# Substitutions in a minibinder against a PilT protein domain protein

The target is a PilT protein domain protein from Actinomycetes, and the sequence used may cover only one domain of it.

Target sequence: MITRTVLLDTNALLWLTAAPNKMSPQVLELLATPSTELVVSAASAWEVSIKTNTGKLPGGQALLSVWDETISNLRAETIAIDSADAIMAGALPWPHRDPFDRMLITQAARRALTLATSDPIMIQGALSPTIDTRRDT

The site is built mostly from helices and loops, with a hydrophobic patch bordered by charged residues. The starting design is a 67-residue minibinder that meets it with helices 1 and 3.

Starting sequence: DDSFFYFLLAIYLLKRAASKNKKGRRDEAKRYLERARRIIKRIKDPELRRIIERVERRVFDEVYASQ

Predicted starting complex, target first:
């Protein structure tokens, strides 16, 4: 059957929590369904923190201030970054160099998670099944 | 505007209702479901409301599946 455990990439997390109207209605319904288990990585918290503090993420400070409550409200599991994650992410034979994207692909692959993302580069490079969160045009 | 906040809160309440029902805590599940229904009524964005109403209906059917 289709996997029920979904790792949200950082943008999918931002859309689900703060801009759900940007997400495909079908995917939004899937992610809102209780039988779908949601996973959020510490890599996303790190990415949001960096982008907020460099001025590249409007609204990021609000999310950071209520991060734990927001994740709890989604009933999402959190995953930490361990050394095996870091070693594999650093070594991926993938030309895309964004360390957060490399970490998310690695964590999804190592834990057999489906990766939800709107980024075609992530969909192309993923080592596990993906859900494309983009709305159809 | 407040639709996004109520949508997220409704997701939480529905996931809690389903979790409690799966654990056999049906009275708790019903309380979370009733709270979710009240929150859903506050969602003015029609697309978000329709989406969460479909999720709510499935949870309702599971919780009230007799006995």
């Amino acid at each position: 059957m289709i996997t029920r455990t979904v790792l949200l990439d950082t943008n999918a997390l931002l859309w689900l929590t703060a801009a759900p109207n940007k997400m495909s209605p079908q995917v939004l319904e899937l992610l809102a369904t209780p039988s779908t288990e949601l996973v959020v990585s510490a890599a996303s918290a790190w990415e949001v923190s960096i982008k907020t503090n460099t001025g590249k993420l409007p609204g990021g400070q609000a999310l950071l201030s209520v991060w734990d409550e927001t994740i709890s409200n989604l009933r999402a599991e959190t995953i930490a970054i361990d050394s095996a994650d870091a070693i594999m992410a650093g070594a991926l034979p993938w030309p895309h160099r964004d360390p957060f994207d490399r970490m998310l692909i690695t964590q999804a692959a190592r834990r057999a998670l489906t990766l939800a993302t709107s980024d075609p580069i992530m969909i192309q490079g993923a080592l596990s099944p993906t859900i494309d969160t983009r709305r159809d045009t | 505007d407040d639709s996004f906040f109520y949508f997220l809160l409704a997701i939480y309440l529905l996931k809690r209702a389903a979790s409690k029902n799966k654990k056999g805590r049906r009275d708790e599940a019903k309380r979370y479901l009733e709270r979710a229904r009240r929150i859903i009524k506050r969602i003015k964005d029609p697309e978000l409301r329709r989406i969460i109403e479909r999720v709510e209906r499935r949870v309702f059917d599971e919780v009230y599946a007799s006995q």

On the target, P20, P25, L28, A32, P34 and L74 supply nonpolar surface, while E29, R75 and R135 supply charge. All structures are computed, and the effect of each substitution is deduced from a predicted interface rather than measured. Each round modifies the parent sequence, meaning the best design up to that point.

## Round 1: E47D+I52D

This pair is predicted to impair binding severely and is discarded. In the parent sequence, E47 rests against target P25 and forms a salt bridge with target R135, while I52 only grazes target A32. The variant cannot be placed reliably on the target. Aspartate may be too short for the bridge, or a charge at position 52 may disturb the binder's own packing.

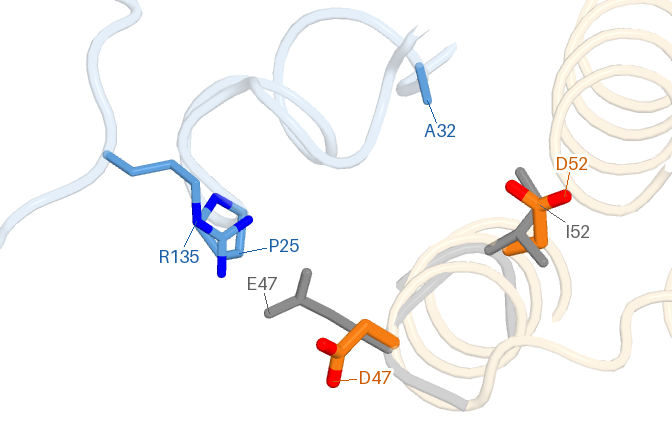
E47D+I52D overlaid on the parent pose, with old side chains in gray, new ones in orange and target P25, A32 and R135 in blue. The close-ups each come from a single predicted structure, whose polar contacts are dashed; the description keeps to bonds found in a majority of the models.

## Round 2: K15R

K15R comes out far ahead in the prediction and joins the parent sequence. Like lysine, arginine at this helix 1 position hydrogen-bonds to the backbone of target L31, T33 and T36 and lies against target P34 and R75. It also reaches target L38. Its longer side chain and broad guanidinium group probably fit this cluster of backbone carbonyls better.

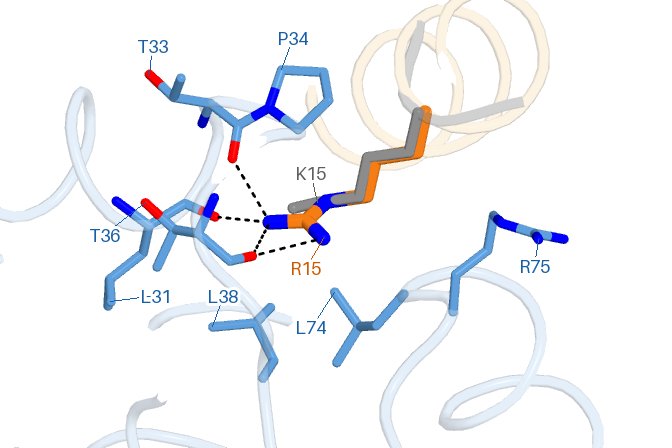
K15R among target L31, T33, P34, T36, L38 and R75.

## Round 3: V55R

V55R is expected to reduce affinity sharply and is rejected. The valine in helix 3 sits against target A32, whereas the arginine variant has no dependable binding mode. This close, nonpolar contact probably leaves no room for a large side chain.

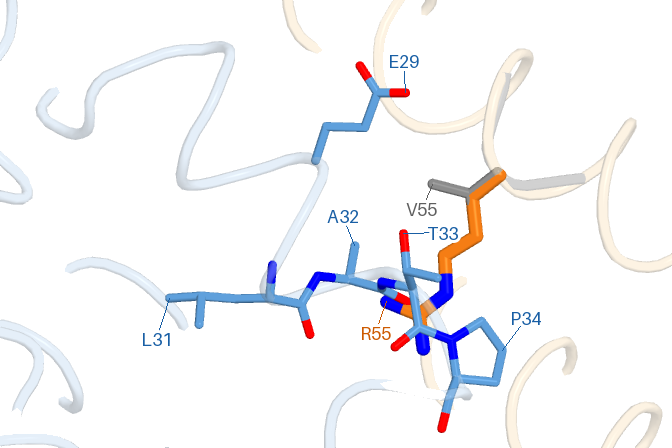
V55R overlaid on the parent pose, near target E29, A32 and P34.

## Round 4: R16A+I51F

The variant falls far behind in the prediction and is dropped. Binder R16 originally touches the like-charged target R75, and binder I51 nestles among target P25, L28 and E29. Afterwards the binder sits differently, and neither new residue keeps a stable contact. Phenylalanine may be too bulky here, but its effect cannot be separated from that of R16A.

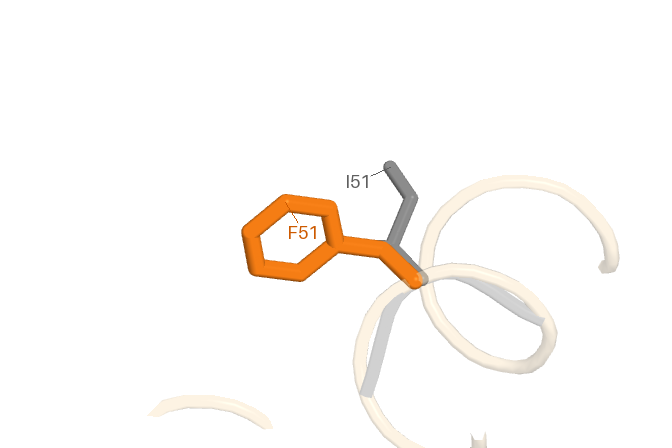
I51F with the parent binder overlaid on the new pose and no target residue near enough to draw.

## Round 5: R54I

R54I is predicted to be very harmful, so the arginine stays. Binder R54 lies along target E29 and forms a salt bridge with it. With isoleucine, the pose changes and position 54 disengages, which suggests that the charge pair helps to position helix 3.

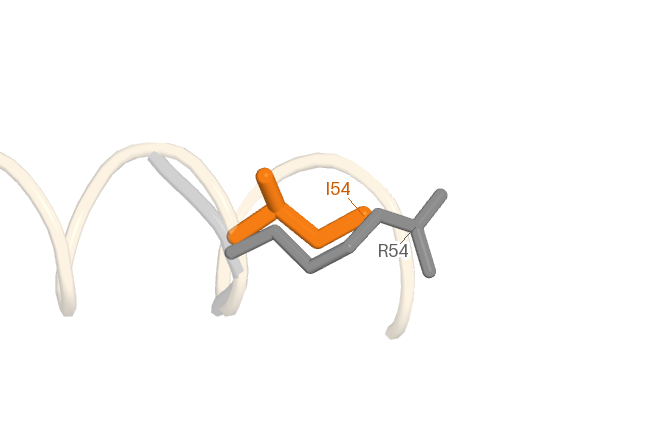
R54I with the parent binder overlaid on the new pose and no target residue within drawing range.

## Round 6: F7N+E47Q

Together these substitutions are predicted to impair binding greatly, and neither is kept. Binder F7 covers target P20 and L28, but asparagine reaches only P20. Binder Q47 loses both target P25 and the salt bridge to target R135. Binder Y12 and R15 gain contact with target L74, while R15 and R16 no longer lean on target R75. Either the lost hydrophobic cover or the lost charge pair could be responsible.

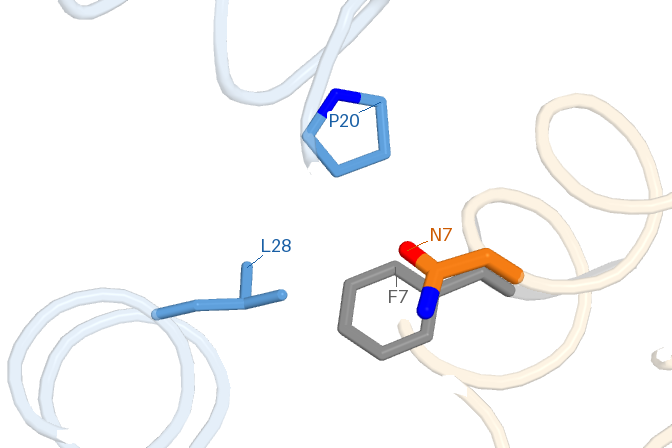
F7N beside target P20 and L28.

## Round 7: R15Y+R54L

This combination is expected to reduce affinity steeply and is set aside. No convincing complex emerges. Tyrosine is unlikely to reproduce the hydrogen bonds from binder R15 to the backbone of target L31, T33 and T36, and leucine cannot form a salt bridge with target E29. Both losses may contribute.

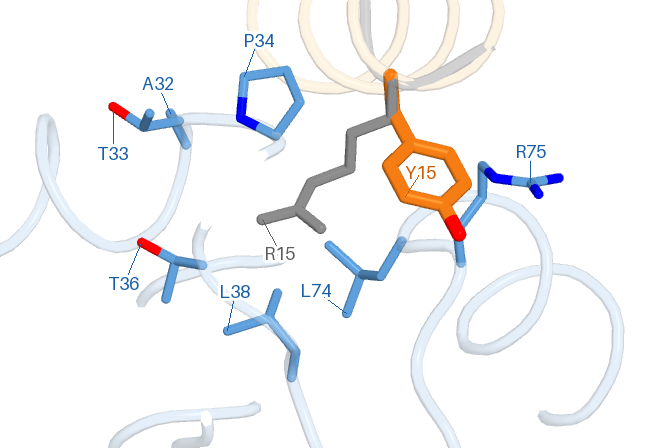
R15Y overlaid on the parent pose, near target T33, P34, T36, L38 and R75.

## Round 8: F4P

F4P is predicted to improve binding and is carried forward. Phenylalanine touches target A19, P20 and N21, of which proline retains P20. Binder L8 gains target N73, while binder S19 loses its hydrogen bond to target R75 and binder E47 lifts off target P25. These contacts do not readily explain the gain, though a rigid proline may suit the start of helix 1.

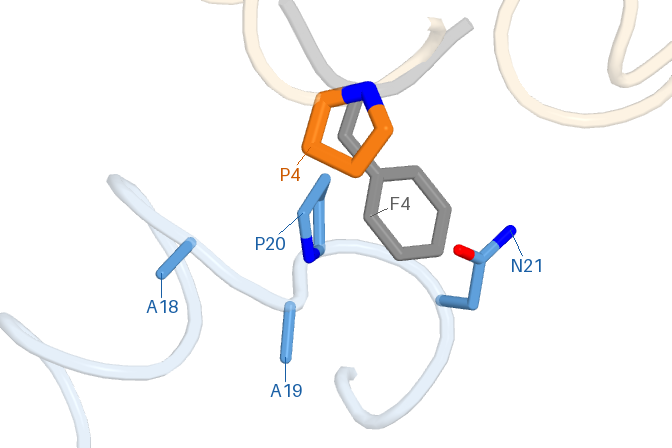
F4P next to target A18, A19, P20 and N21.

## Round 9: F5P+Y64K

The pair is predicted to be helpful, and both substitutions enter the parent sequence. Neither position holds a consistent target contact before or after, so any benefit is presumably indirect. Proline may settle the first turn of helix 1, or lysine may suit the end of helix 3.

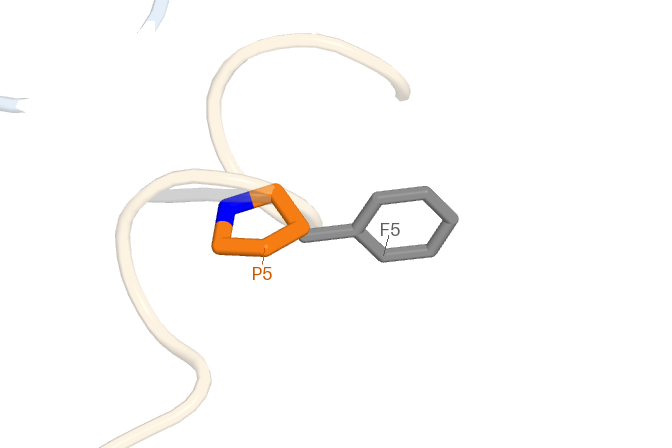
F5P, with no target residue close enough to show.

## Round 10: L48F

L48F comes out far behind in the prediction and is not adopted. Leucine in helix 3 touches target P20, and phenylalanine extends to target N21 and L28 as well. However, binder P4 loses target A18 and binder Y12 loses target R75. The larger side chain may gain local contact at the cost of how helix 1 is seated.

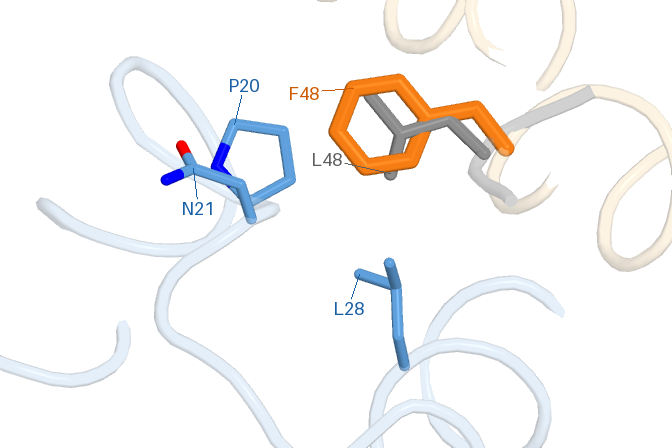
L48F against target P20, N21 and L28.

## Round 11: P46K

P46K is predicted to be harmless but offers no advantage, so the proline remains. Neither residue engages the target from this position at the start of helix 3, which probably explains the tolerance.

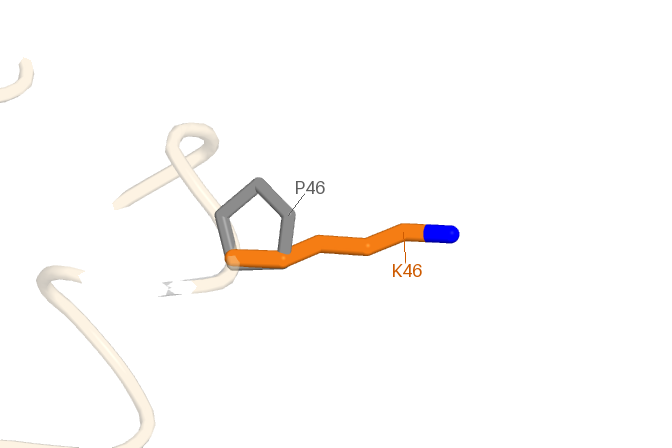
P46K, with no target residue in drawing range.

## Round 12: R49K

Predicted binding is essentially unchanged by R49K, and the parent sequence stands. The substitution preserves a positive charge on helix 3, and neither side chain makes a lasting target contact.

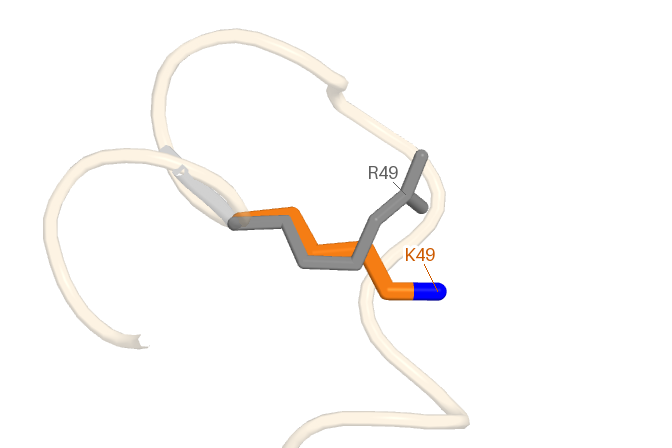
R49K, with no target residue near enough to appear.

## Round 13: I39T+R58S

This variant comes out about level in the prediction and is not taken forward. Position 39, in helix 2, stays off the interface. Serine at 58 gives up a salt bridge to target E29 and a hydrogen bond to target T33, and binder Y12 loses target R75. The R58 interactions appear dispensable, perhaps because binder R54 is still available to pair with target E29.

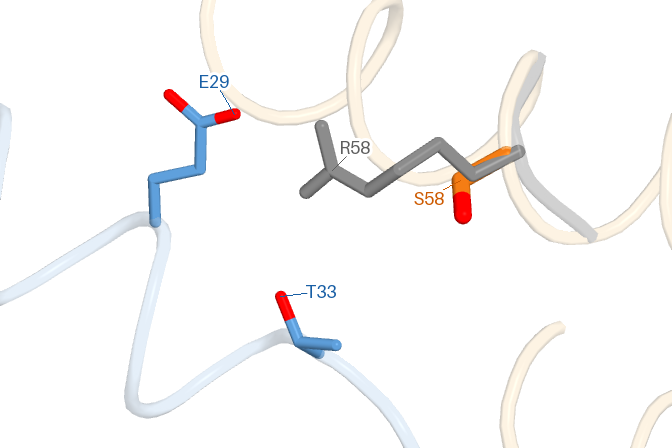
R58S near target E29 and T33.

## Round 14: L48K+I51L

These substitutions are predicted to be strongly harmful and are discarded. Binder L51 keeps the contacts of isoleucine with target P25, L28 and E29. Binder K48 retains target P20, adds L28 and hydrogen-bonds to N21, but brings its positive charge close to target R135. Binder R15 gains target L74, while binder P4 loses target A18 and binder L8 loses target N73 and L74. Crowding or repulsion at position 48 is plausible, although I51L may share the cost.

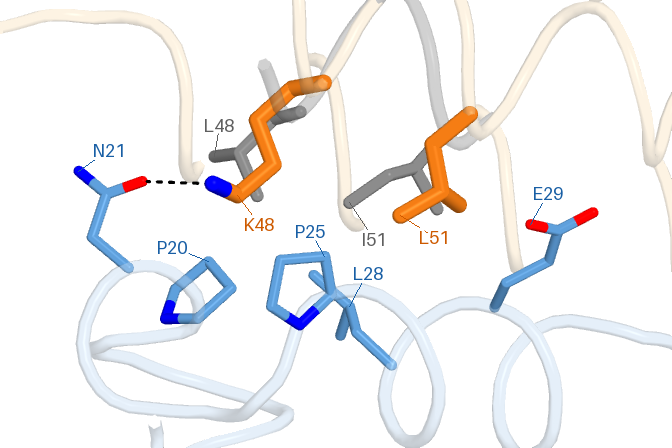
L48K+I51L with target P20, N21, P25, L28 and E29.

## Round 15: L8Q

L8Q is expected to reduce affinity, so the leucine is retained. From helix 1 it spans target T17, N73 and L74, whereas glutamine keeps only T17. Binder P4 and Y12 also lose target A18 and R75, respectively, although binder R58 gains packing against target E29. A polar amide seems a poorer partner for this partly hydrophobic surface.

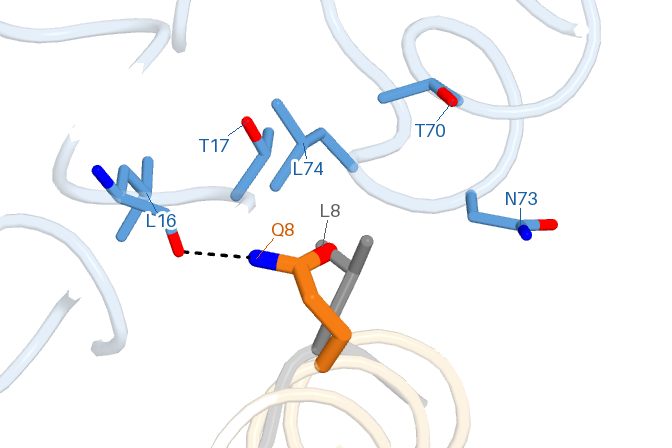
L8Q among target L16, T17, T70, N73 and L74.

## Round 16: F7Y+V55F

The prediction puts this pair far behind, and it is rejected. In the parent sequence, F7 covers target P20 and L28 and V55 meets target A32, but the variant's placement is uncertain. Excess bulk at position 55 would agree with round 3, though the added hydroxyl at position 7 may also matter.

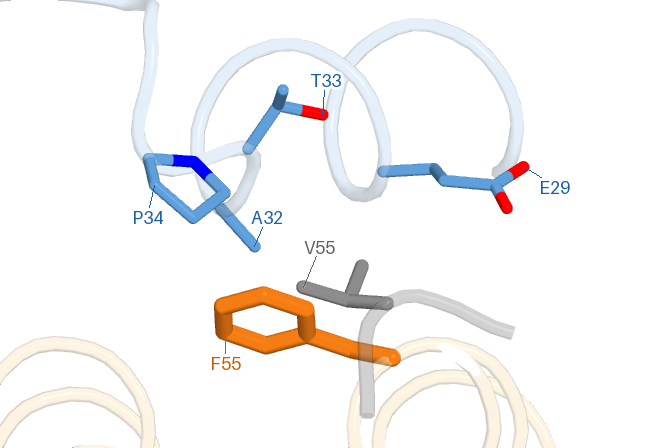
V55F overlaid on the parent pose, near target E29, A32, T33 and P34.

## Round 17: E47N+R54M

E47N+R54M is predicted to impair binding heavily and is not kept. Binder N47 loses target P25 and R135. Binder M54 still touches target E29, and binder R58 gains packing there, but methionine cannot complement the charge. Two salt bridges disappear together, so their shares in the outcome are unresolved.

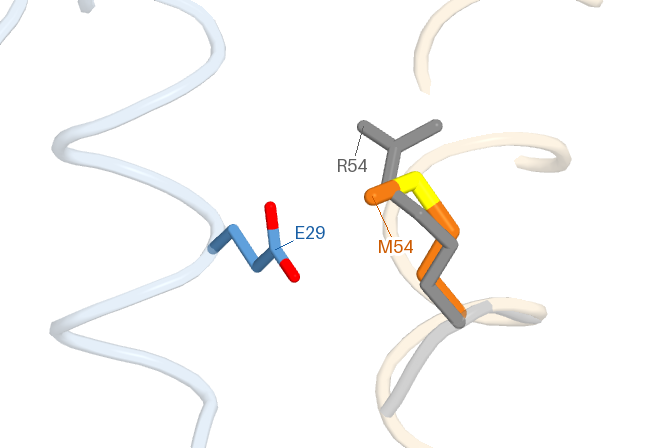
R54M beside target E29.

## The best design

The best design carries F4P+F5P+K15R+Y64K. It comes out far ahead of the starting design in the prediction, and its interface is modelled with confidence.

Final sequence: DDSPPYFLLAIYLLRRAASKNKKGRRDEAKRYLERARRIIKRIKDPELRRIIERVERRVFDEVKASQ

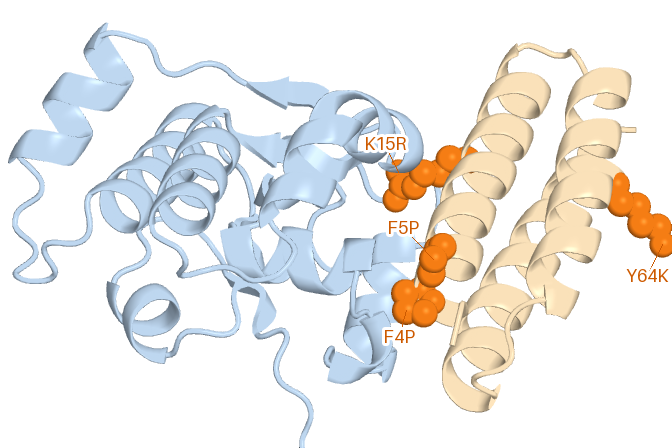
The whole final complex, with the target in pale blue, the binder in pale orange and side chains that differ from the start as orange spheres.

## What the target wants from a binder

The predictions favor arginine at binder position 15, where it hydrogen-bonds to the backbone of target L31, T33 and T36. They also favor a closely fitted hydrophobic face: binder F7 and L48 at target P20, binder L8 at target L74, binder I51 at target P25 and L28, and the small binder V55 at target A32. Binder I11, A18 and V59 extend this face over target A32 and P34, but are untested. The evidence for F7 and I51 comes only from paired substitutions.

Among the charge pairs, binder R54 with target E29 has the clearest support. Binder E47 with target R135 looks useful but is never changed alone, and binder R58 seems optional. Proline is favored at binder position 4, as is F5P+Y64K taken together, while positions 46 and 49 tolerate lysine. The predictions argue against larger or positively charged side chains at binder positions 48 and 55, polar residues in the hydrophobic face, and loss of the positive charge at position 54.